Designing a nanobody against a winged helix-turn-helix protein

The target is a winged helix-turn-helix domain-containing protein from Bacteroidales.

Target sequence: MDIDSIGTWAGEVYKALEKSDTRSLGLKQIKKATKLKKDEIMAAFGWLGREGKIVITQLDEDIVAALVE

The binder is a nanobody that meets it through three loops, CDR1, CDR2 and CDR3.

Starting sequence: QVQLQESGGGLVQAGGSLRLSCAASGRTSSILRIGWFRQAPGKEREFVATVLVSGGRPVYADFVKGRFTLSRDNAKNMVYLQMNSLKPEDTAVYYCGAVSLELILKGSDNYQYWGQGTQVTVSS

Both chains are numbered sequentially, without an antibody numbering scheme. The target's site combines a polar stretch (Thr22, Arg23, Ser24), largely hydrophobic strands (Leu25, Val55, Thr57, Leu59, Val64, Ala66), a helix residue (Gln29) and the chain's end (Val68, Glu69).

All structures and binding outcomes here are computed, and none is measured. Each mutant is built from the best design so far, called the template, and compared with it. Changes always refer to the binder.

Mutant 1. Is R33Y/G55I predicted to bind worse than the starting template? Result: Yes, far worse. In CDR1, Arg33 hydrogen-bonds to the target's Ser24 and to the backbone of Thr22, Arg23 and Leu67, a network tyrosine is unlikely to reproduce. CDR2's Gly55 only grazes the target's Val68. The mutant has no reliable pose, and either change could be responsible.

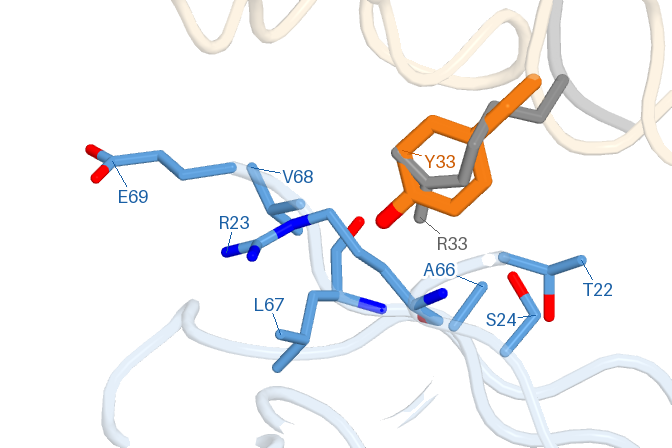
R33Y overlaid on the template's pose near target Thr22, Arg23, Ser24 and Leu67, with the old side chain gray, the new one orange and the target blue. Each close-up shows one of several predicted models, with close polar atoms joined by dashes; the text counts only contacts that most of the models share.

Mutant 2. Does V53W/L105A cost any predicted binding? Result: No, it gains binding and becomes the template. CDR3's Leu105 lies against the target's Leu59, Asp62 and Val64, whereas alanine keeps only Asp62. CDR2 position 53 makes no lasting contact either way, and the binder's Leu52 loses the target's Ala66. These contacts do not explain the gain.

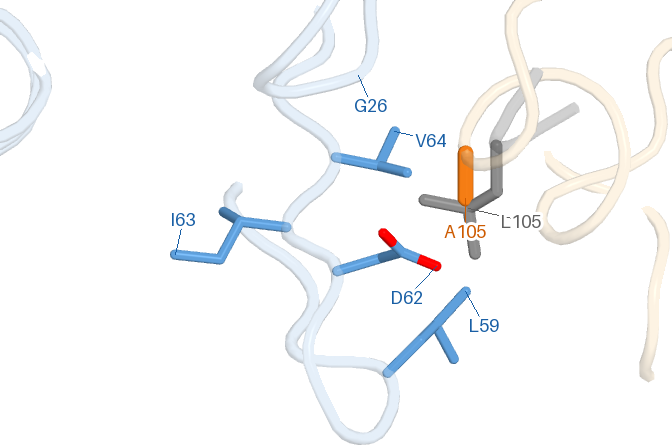
L105A beside target Leu59, Asp62 and Val64.

Mutant 3. Is modelled binding preserved, improved or reduced after Q112V? Result: Greatly improved, giving a new template. Neither residue at this CDR3 position holds a contact, but the binder's nearby Asp109 gains packing and a hydrogen bond with the target's Ser20, plus a bond to Asp21's backbone. Valine may act indirectly by shaping the loop.

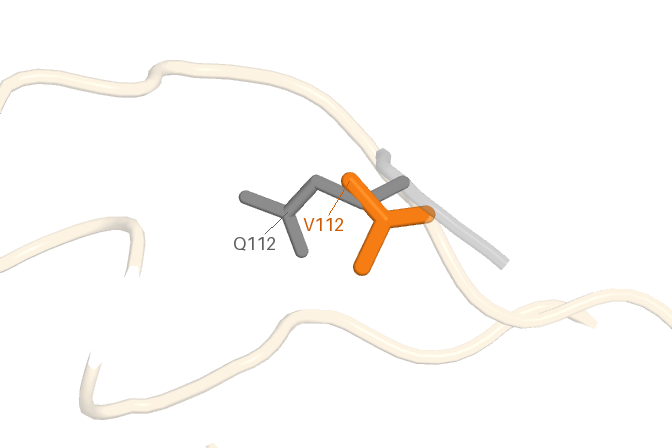
Q112V, with no target residue close enough to draw.

Mutant 4. Is it true that L52W/G56W boosts predicted affinity? Result: False; it falls sharply. In CDR2, Leu52 rests on the target's Val55 and Val68, and Gly56 skims Val68. No dependable pose emerges, perhaps because two bulky rings crowd this hydrophobic patch.

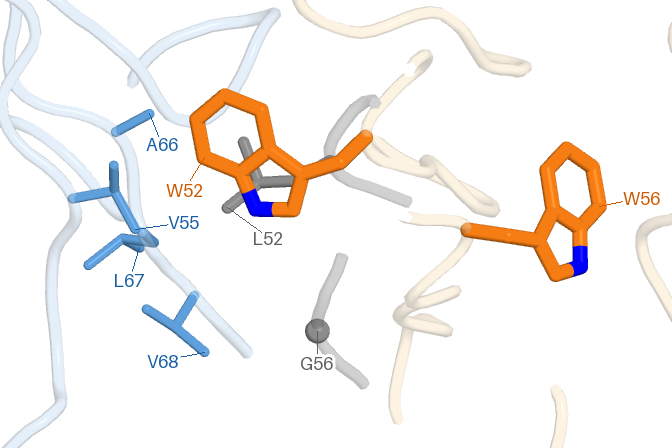
L52W/G56W near target Val55, Ala66 and Val68.

Mutant 5. Does I31L leave computed binding better or worse? Result: Neither; it looks about equal, and the template stays. Neither isoleucine nor leucine at this CDR1 position steadily touches the target, which fits a neutral swap between similar side chains.

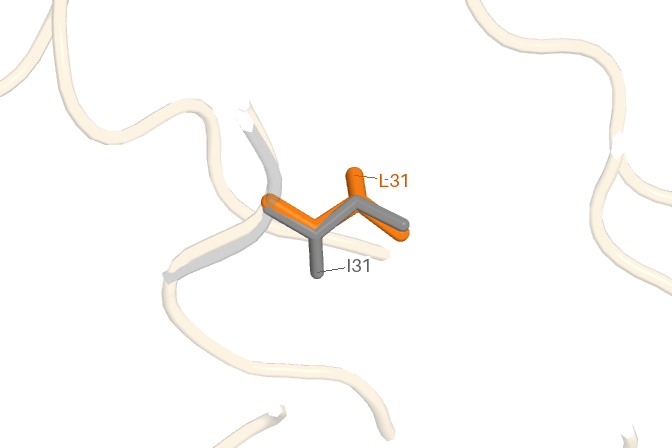
I31L, with no target residue within drawing range.

Mutant 6. Is L52V/D109Y a worse binder in the model? Result: Yes, by a wide margin. Valine shortens the binder's reach toward the target's Val55 and Val68. Tyrosine removes the Asp109 carboxylate, from a position that hydrogen-bonds with the target's Ser20, Asp21 and Thr22. The pose becomes uncertain, and the two effects cannot be separated.

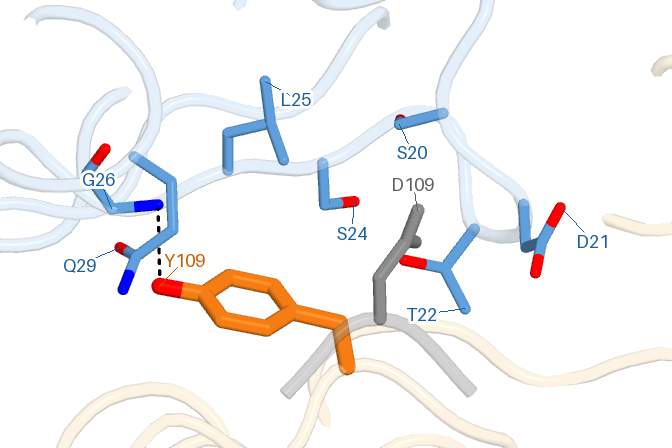
D109Y near target Ser20, Asp21 and Thr22.

Mutant 7. Does L52S/I104L/N110Y carry a predicted cost? Result: Yes, a large one, and no trustworthy pose remains. Serine puts a small polar group where Leu52 meets the target's valines. In CDR3, Ile104 nestles among the target's Thr22, Ser24, Leu25 and Val64, where leucine's different branching may fit poorly, while Asn110 only brushes Thr22. Any of the three could contribute.

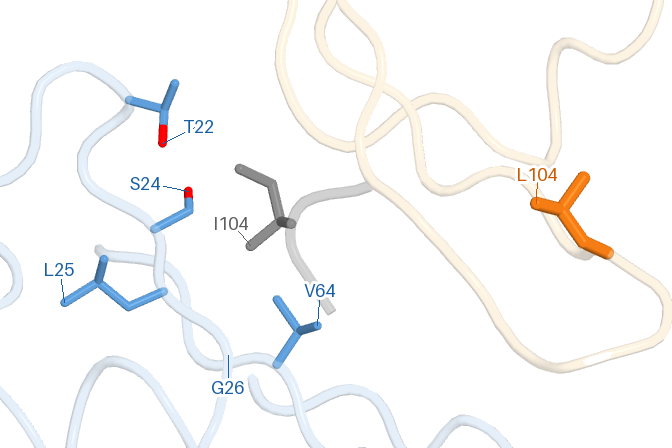
I104L overlaid on the template's pose near target Thr22, Ser24, Leu25 and Val64.

Mutant 8. Is binding expected to be preserved, improved or reduced with G56D/S100D/E102R? Result: Improved, and all three changes enter the template. In CDR3, Arg102 lies against the target's Leu59, which glutamate scarcely reached, plausibly thanks to its longer chain. Neither new aspartate holds a contact. The binder's Arg57 gains packing on the target's Val68, although Asp109 loses its bond to Ser20. No single change can claim the credit.

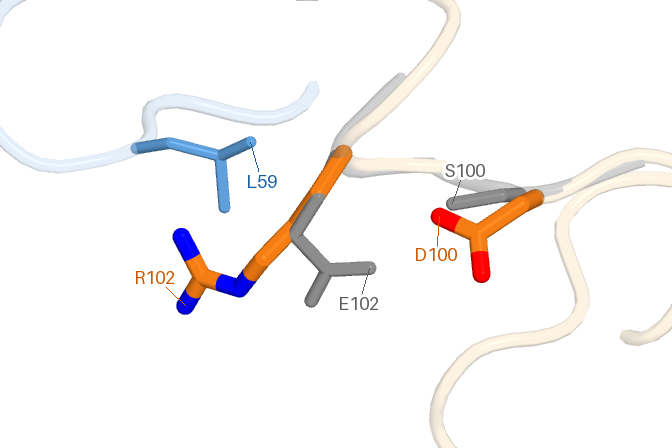
E102R and S100D with target Leu59.

Mutant 9. True or false: does R33Y/R57V raise modelled affinity? Result: False; it drops steeply, with no reliable pose. Besides replacing Arg33 and its hydrogen bonds, this removes CDR2's Arg57, which packs against the target's Val68 and forms a salt bridge with Glu69. Uncharged valine cannot make that bridge.

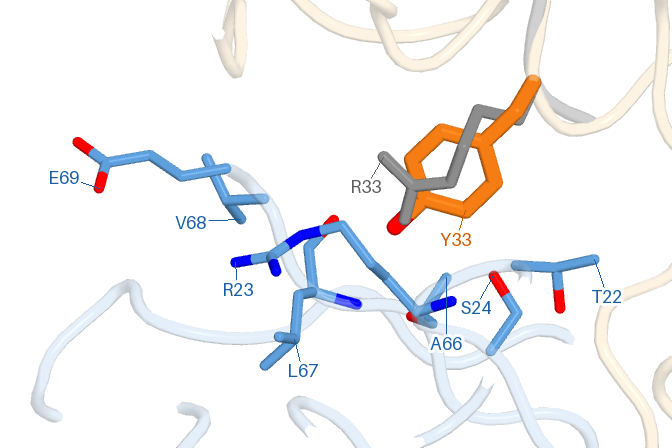
R33Y overlaid on the template's pose near target Thr22, Arg23, Ser24 and Leu67.

Mutant 10. Does L52S/V59K leave predicted binding better or worse? Result: Much worse. Ser52 loses the target's Val55 and Val68. CDR2's Val59 sits against the target's Arg23 and Glu69, but lysine hardly reaches Glu69, despite their opposite charges. The binder shifts: Arg33 loses its bonds to the target's Arg23 and Ser24, and Arg57 leaves Val68. Both original hydrophobic residues may help seat the binder.

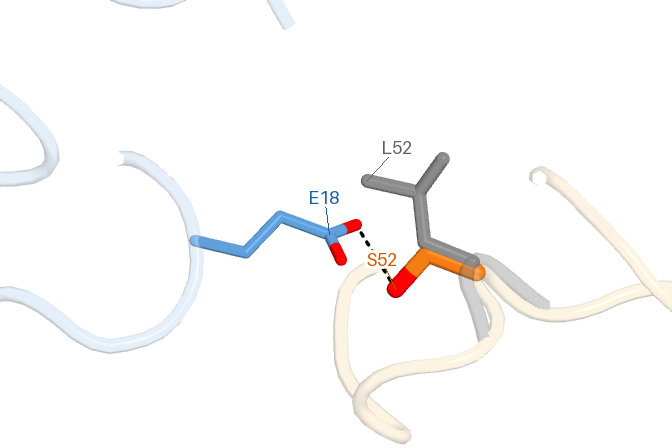
L52S near target Glu18, with the template overlaid on the mutant's pose.

Mutant 11. Is R102E/D109T/N110G computed to bind worse than the template? Result: Yes, worse. Glu102 gives up most contact with the target's Leu59, and Thr109 merely grazes Asp21 and Thr22, losing aspartate's hydrogen bonds. Position 110 stays marginal. The binder's Arg33 gains packing on the target's Arg23 but loses its bond to Ser24.

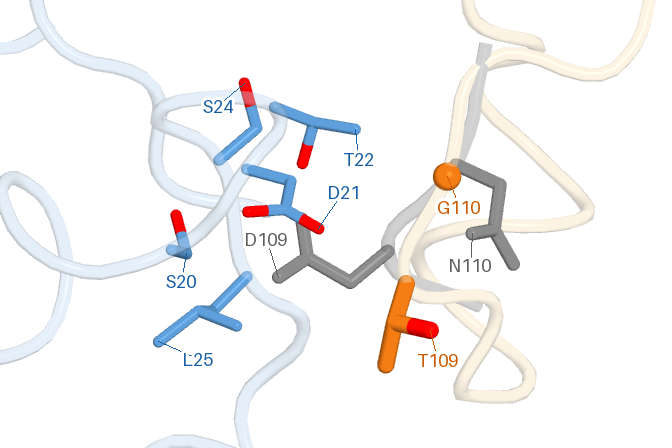
D109T/N110G near target Ser20, Asp21 and Thr22.

Mutant 12. Does A105Y/D109N cost anything in modelled binding? Result: Yes, a great deal. Tyr105 adds the target's Leu59 to its Asp62 contact. Asn109, although close to aspartate in shape, keeps only a hydrogen bond to Thr22, and the binder's Ile104 loses the target's Ser24. The carboxylate may matter, but bulk at 105 could also hurt.

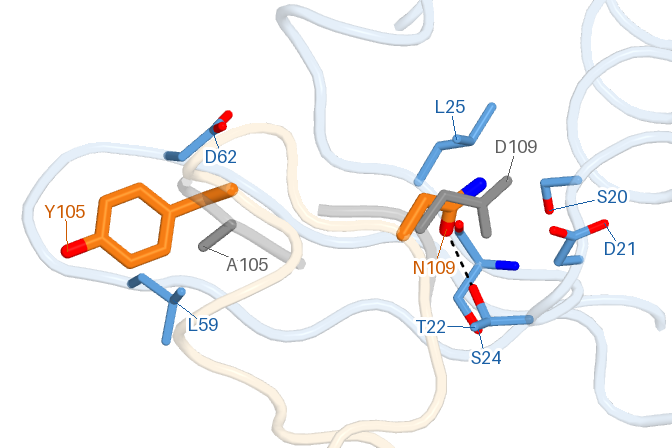
D109N/A105Y near target Asp21, Thr22, Leu59 and Asp62.

Mutant 13. Does Y111R preserve, improve or reduce predicted binding? Result: It is greatly reduced. CDR3's Tyr111 rests on the target's Thr22, whereas arginine only skims Asp21, Thr22 and Gln29. The binder's Arg33 also loses its bonds to the target's Arg23 and Ser24, and Arg57 leaves Val68. Since this change acts alone, the ring probably supports the wider interface.

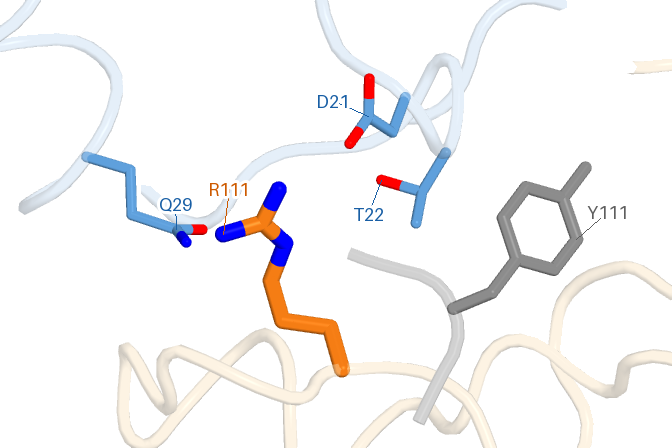
Y111R near target Asp21, Thr22 and Gln29, with the template overlaid on the mutant's pose.

Mutant 14. Is it true that R102Y/G107Y increases computed affinity? Result: False; it goes far down. Tyr102 still meets the target's Leu59, and Tyr107, like glycine, just brushes Gln29. However, the binder's Ile104 loses the target's Leu25. So small a difference in contacts leaves the drop largely unexplained, though replacing a flexible glycine may strain CDR3.

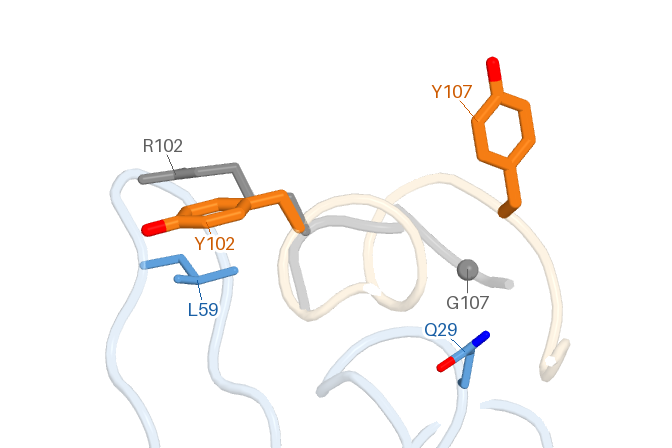
R102Y/G107Y with target Gln29 and Leu59.

Mutant 15. Is expected binding better or worse with L101N/D109E? Result: Far worse. CDR3's Leu101 covers the target's Thr57, Leu59 and Val64, while polar asparagine keeps only Leu59. Glu109 retains the charge but trades the target's Ser20–Thr22 loop for Leu25 and a hydrogen bond to Gln29, suggesting that length matters here. The binder's Arg33 also loses its bond to the target's Ser24.

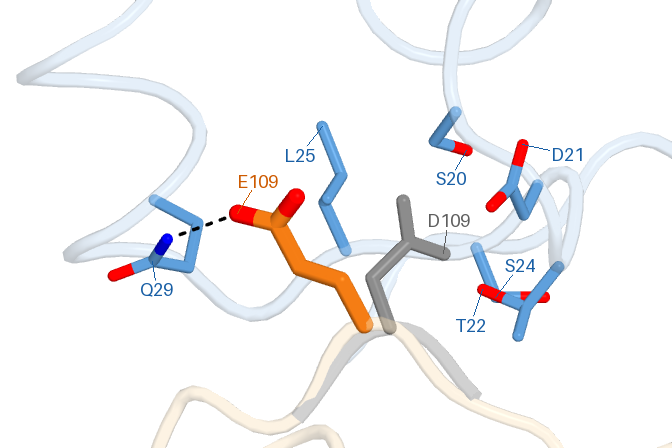
D109E near target Ser20, Asp21, Thr22, Leu25 and Gln29.

Mutant 16. Is V59Q/R102F/D109Y a weaker binder by prediction? Result: Yes, weaker. Gln59 keeps the target's Arg23 but loses Glu69, and Phe102 maintains contact with Leu59. Tyr109 leaves the target's loop for Leu25 and Gln29, while the binder's Ser108 gains a backbone hydrogen bond to Gln29. These new contacts apparently fail to replace those lost.

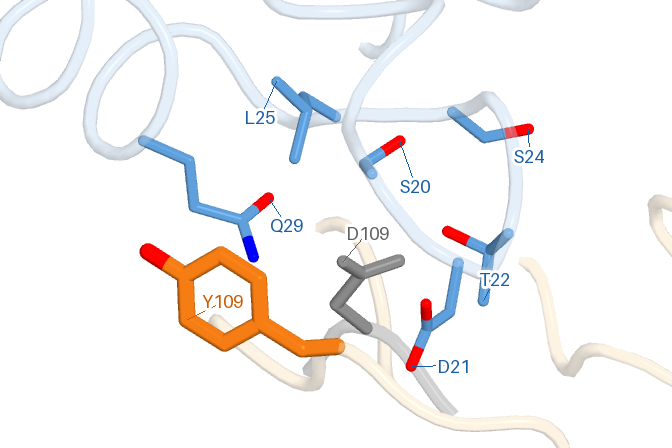
D109Y near target Asp21, Thr22, Leu25 and Gln29.

Mutant 17. Does R57Y/L101I cost any computed binding? Result: Yes, binding weakens. Ile101 keeps all of leucine's target partners: Thr57, Leu59 and Val64. Tyr57 stays on Val68 but loses Glu69. The missing salt bridge is the likelier cause, and easing the like-charge approach of binder Arg33 to target Arg23 does not compensate.

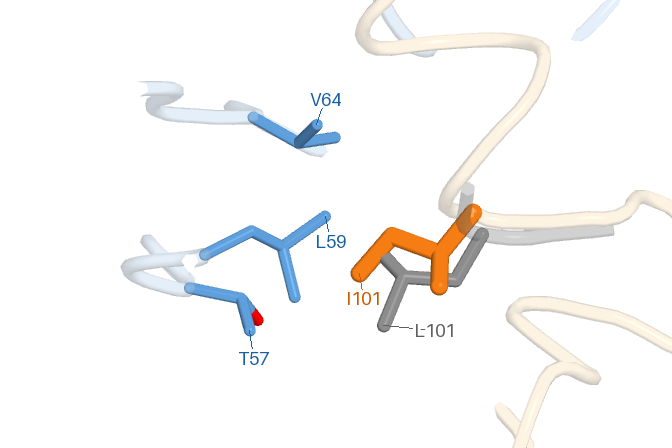
L101I with target Thr57, Leu59 and Val64.

Mutant 18. Is predicted binding preserved, improved or reduced after G107P? Result: Sharply reduced. Glycine's faint contact with the target's Gln29 disappears. Farther away, the binder's Arg33 loses its bond to the target's Ser24, and Asp109 draws away from Ser20 and Asp21's charge. Together with the Tyr107 mutant, this suggests that CDR3 needs glycine's backbone freedom.

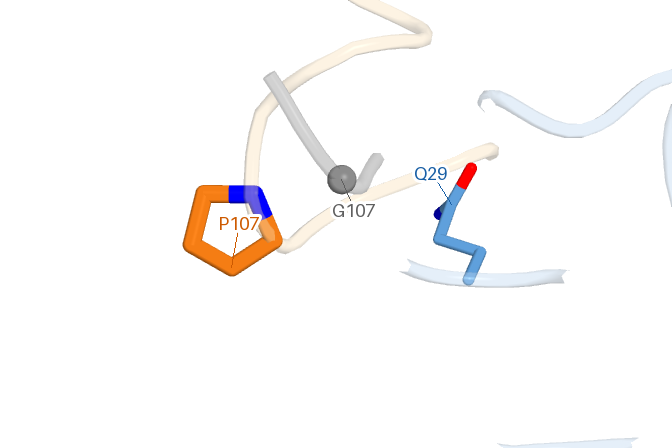
G107P beside target Gln29.

Mutant 19. True or false: would L32Y/L52P/D109E boost affinity in the model? Result: False; it falls heavily, leaving no credible pose. CDR1's Leu32, which rests on the target's Ala66, becomes bulkier. Proline replaces Leu52 against the target's valines, and glutamate lengthens the loop-binding side chain at 109. Their separate effects are unknown.

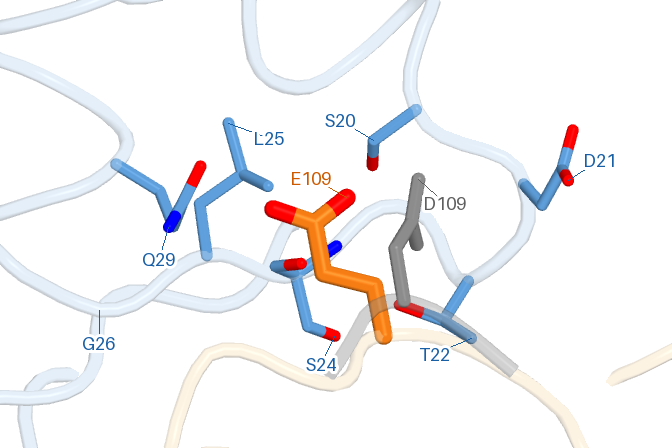
D109E overlaid on the template's pose near target Ser20, Asp21 and Thr22.

The best design overall is mutant 8, carrying V53W/G56D/S100D/E102R/L105A/Q112V. It has a confidently modelled interface and is predicted to bind far better than the start.

Final sequence: QVQLQESGGGLVQAGGSLRLSCAASGRTSSILRIGWFRQAPGKEREFVATVLWSGDRPVYADFVKGRFTLSRDNAKNMVYLQMNSLKPEDTAVYYCGAVDLRLIAKGSDNYVYWGQGTQVTVSS

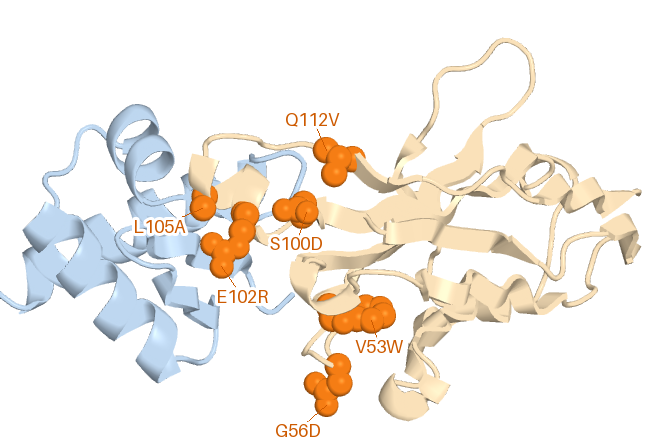
The final complex, with the target pale blue, the binder pale orange and side chains that differ from the start as orange spheres.

What does this target want from a binder? Along its polar stretch, the predictions favor Arg33 and Asp109, both hydrogen-bonding to the target's backbone despite like charges nearby. Every mutant replacing either fares worse, though always alongside other changes. The binder's Tyr111 and Val99 pack against the target's Thr22.

On the target's strands, the predictions favor aliphatic side chains: Leu32 on Ala66, Leu52 on Val55 and Val68, Leu101 on Thr57, Leu59 and Val64, and Ile104 on Leu25 and Val64. Arg102 adds contact with the target's Leu59, and a small Ala105 suffices beside Asp62. The target's Glu69 is best served by a salt bridge from Arg57 and packing from Val59. Away from direct contact, Val112 gives the clearest single predicted gain, apparently by positioning CDR3.

The predictions argue most directly against proline at binder position 107 and arginine at 111. They also caution against resizing Leu52, making Leu52 or Leu101 polar, and replacing Asp109, even with asparagine or glutamate.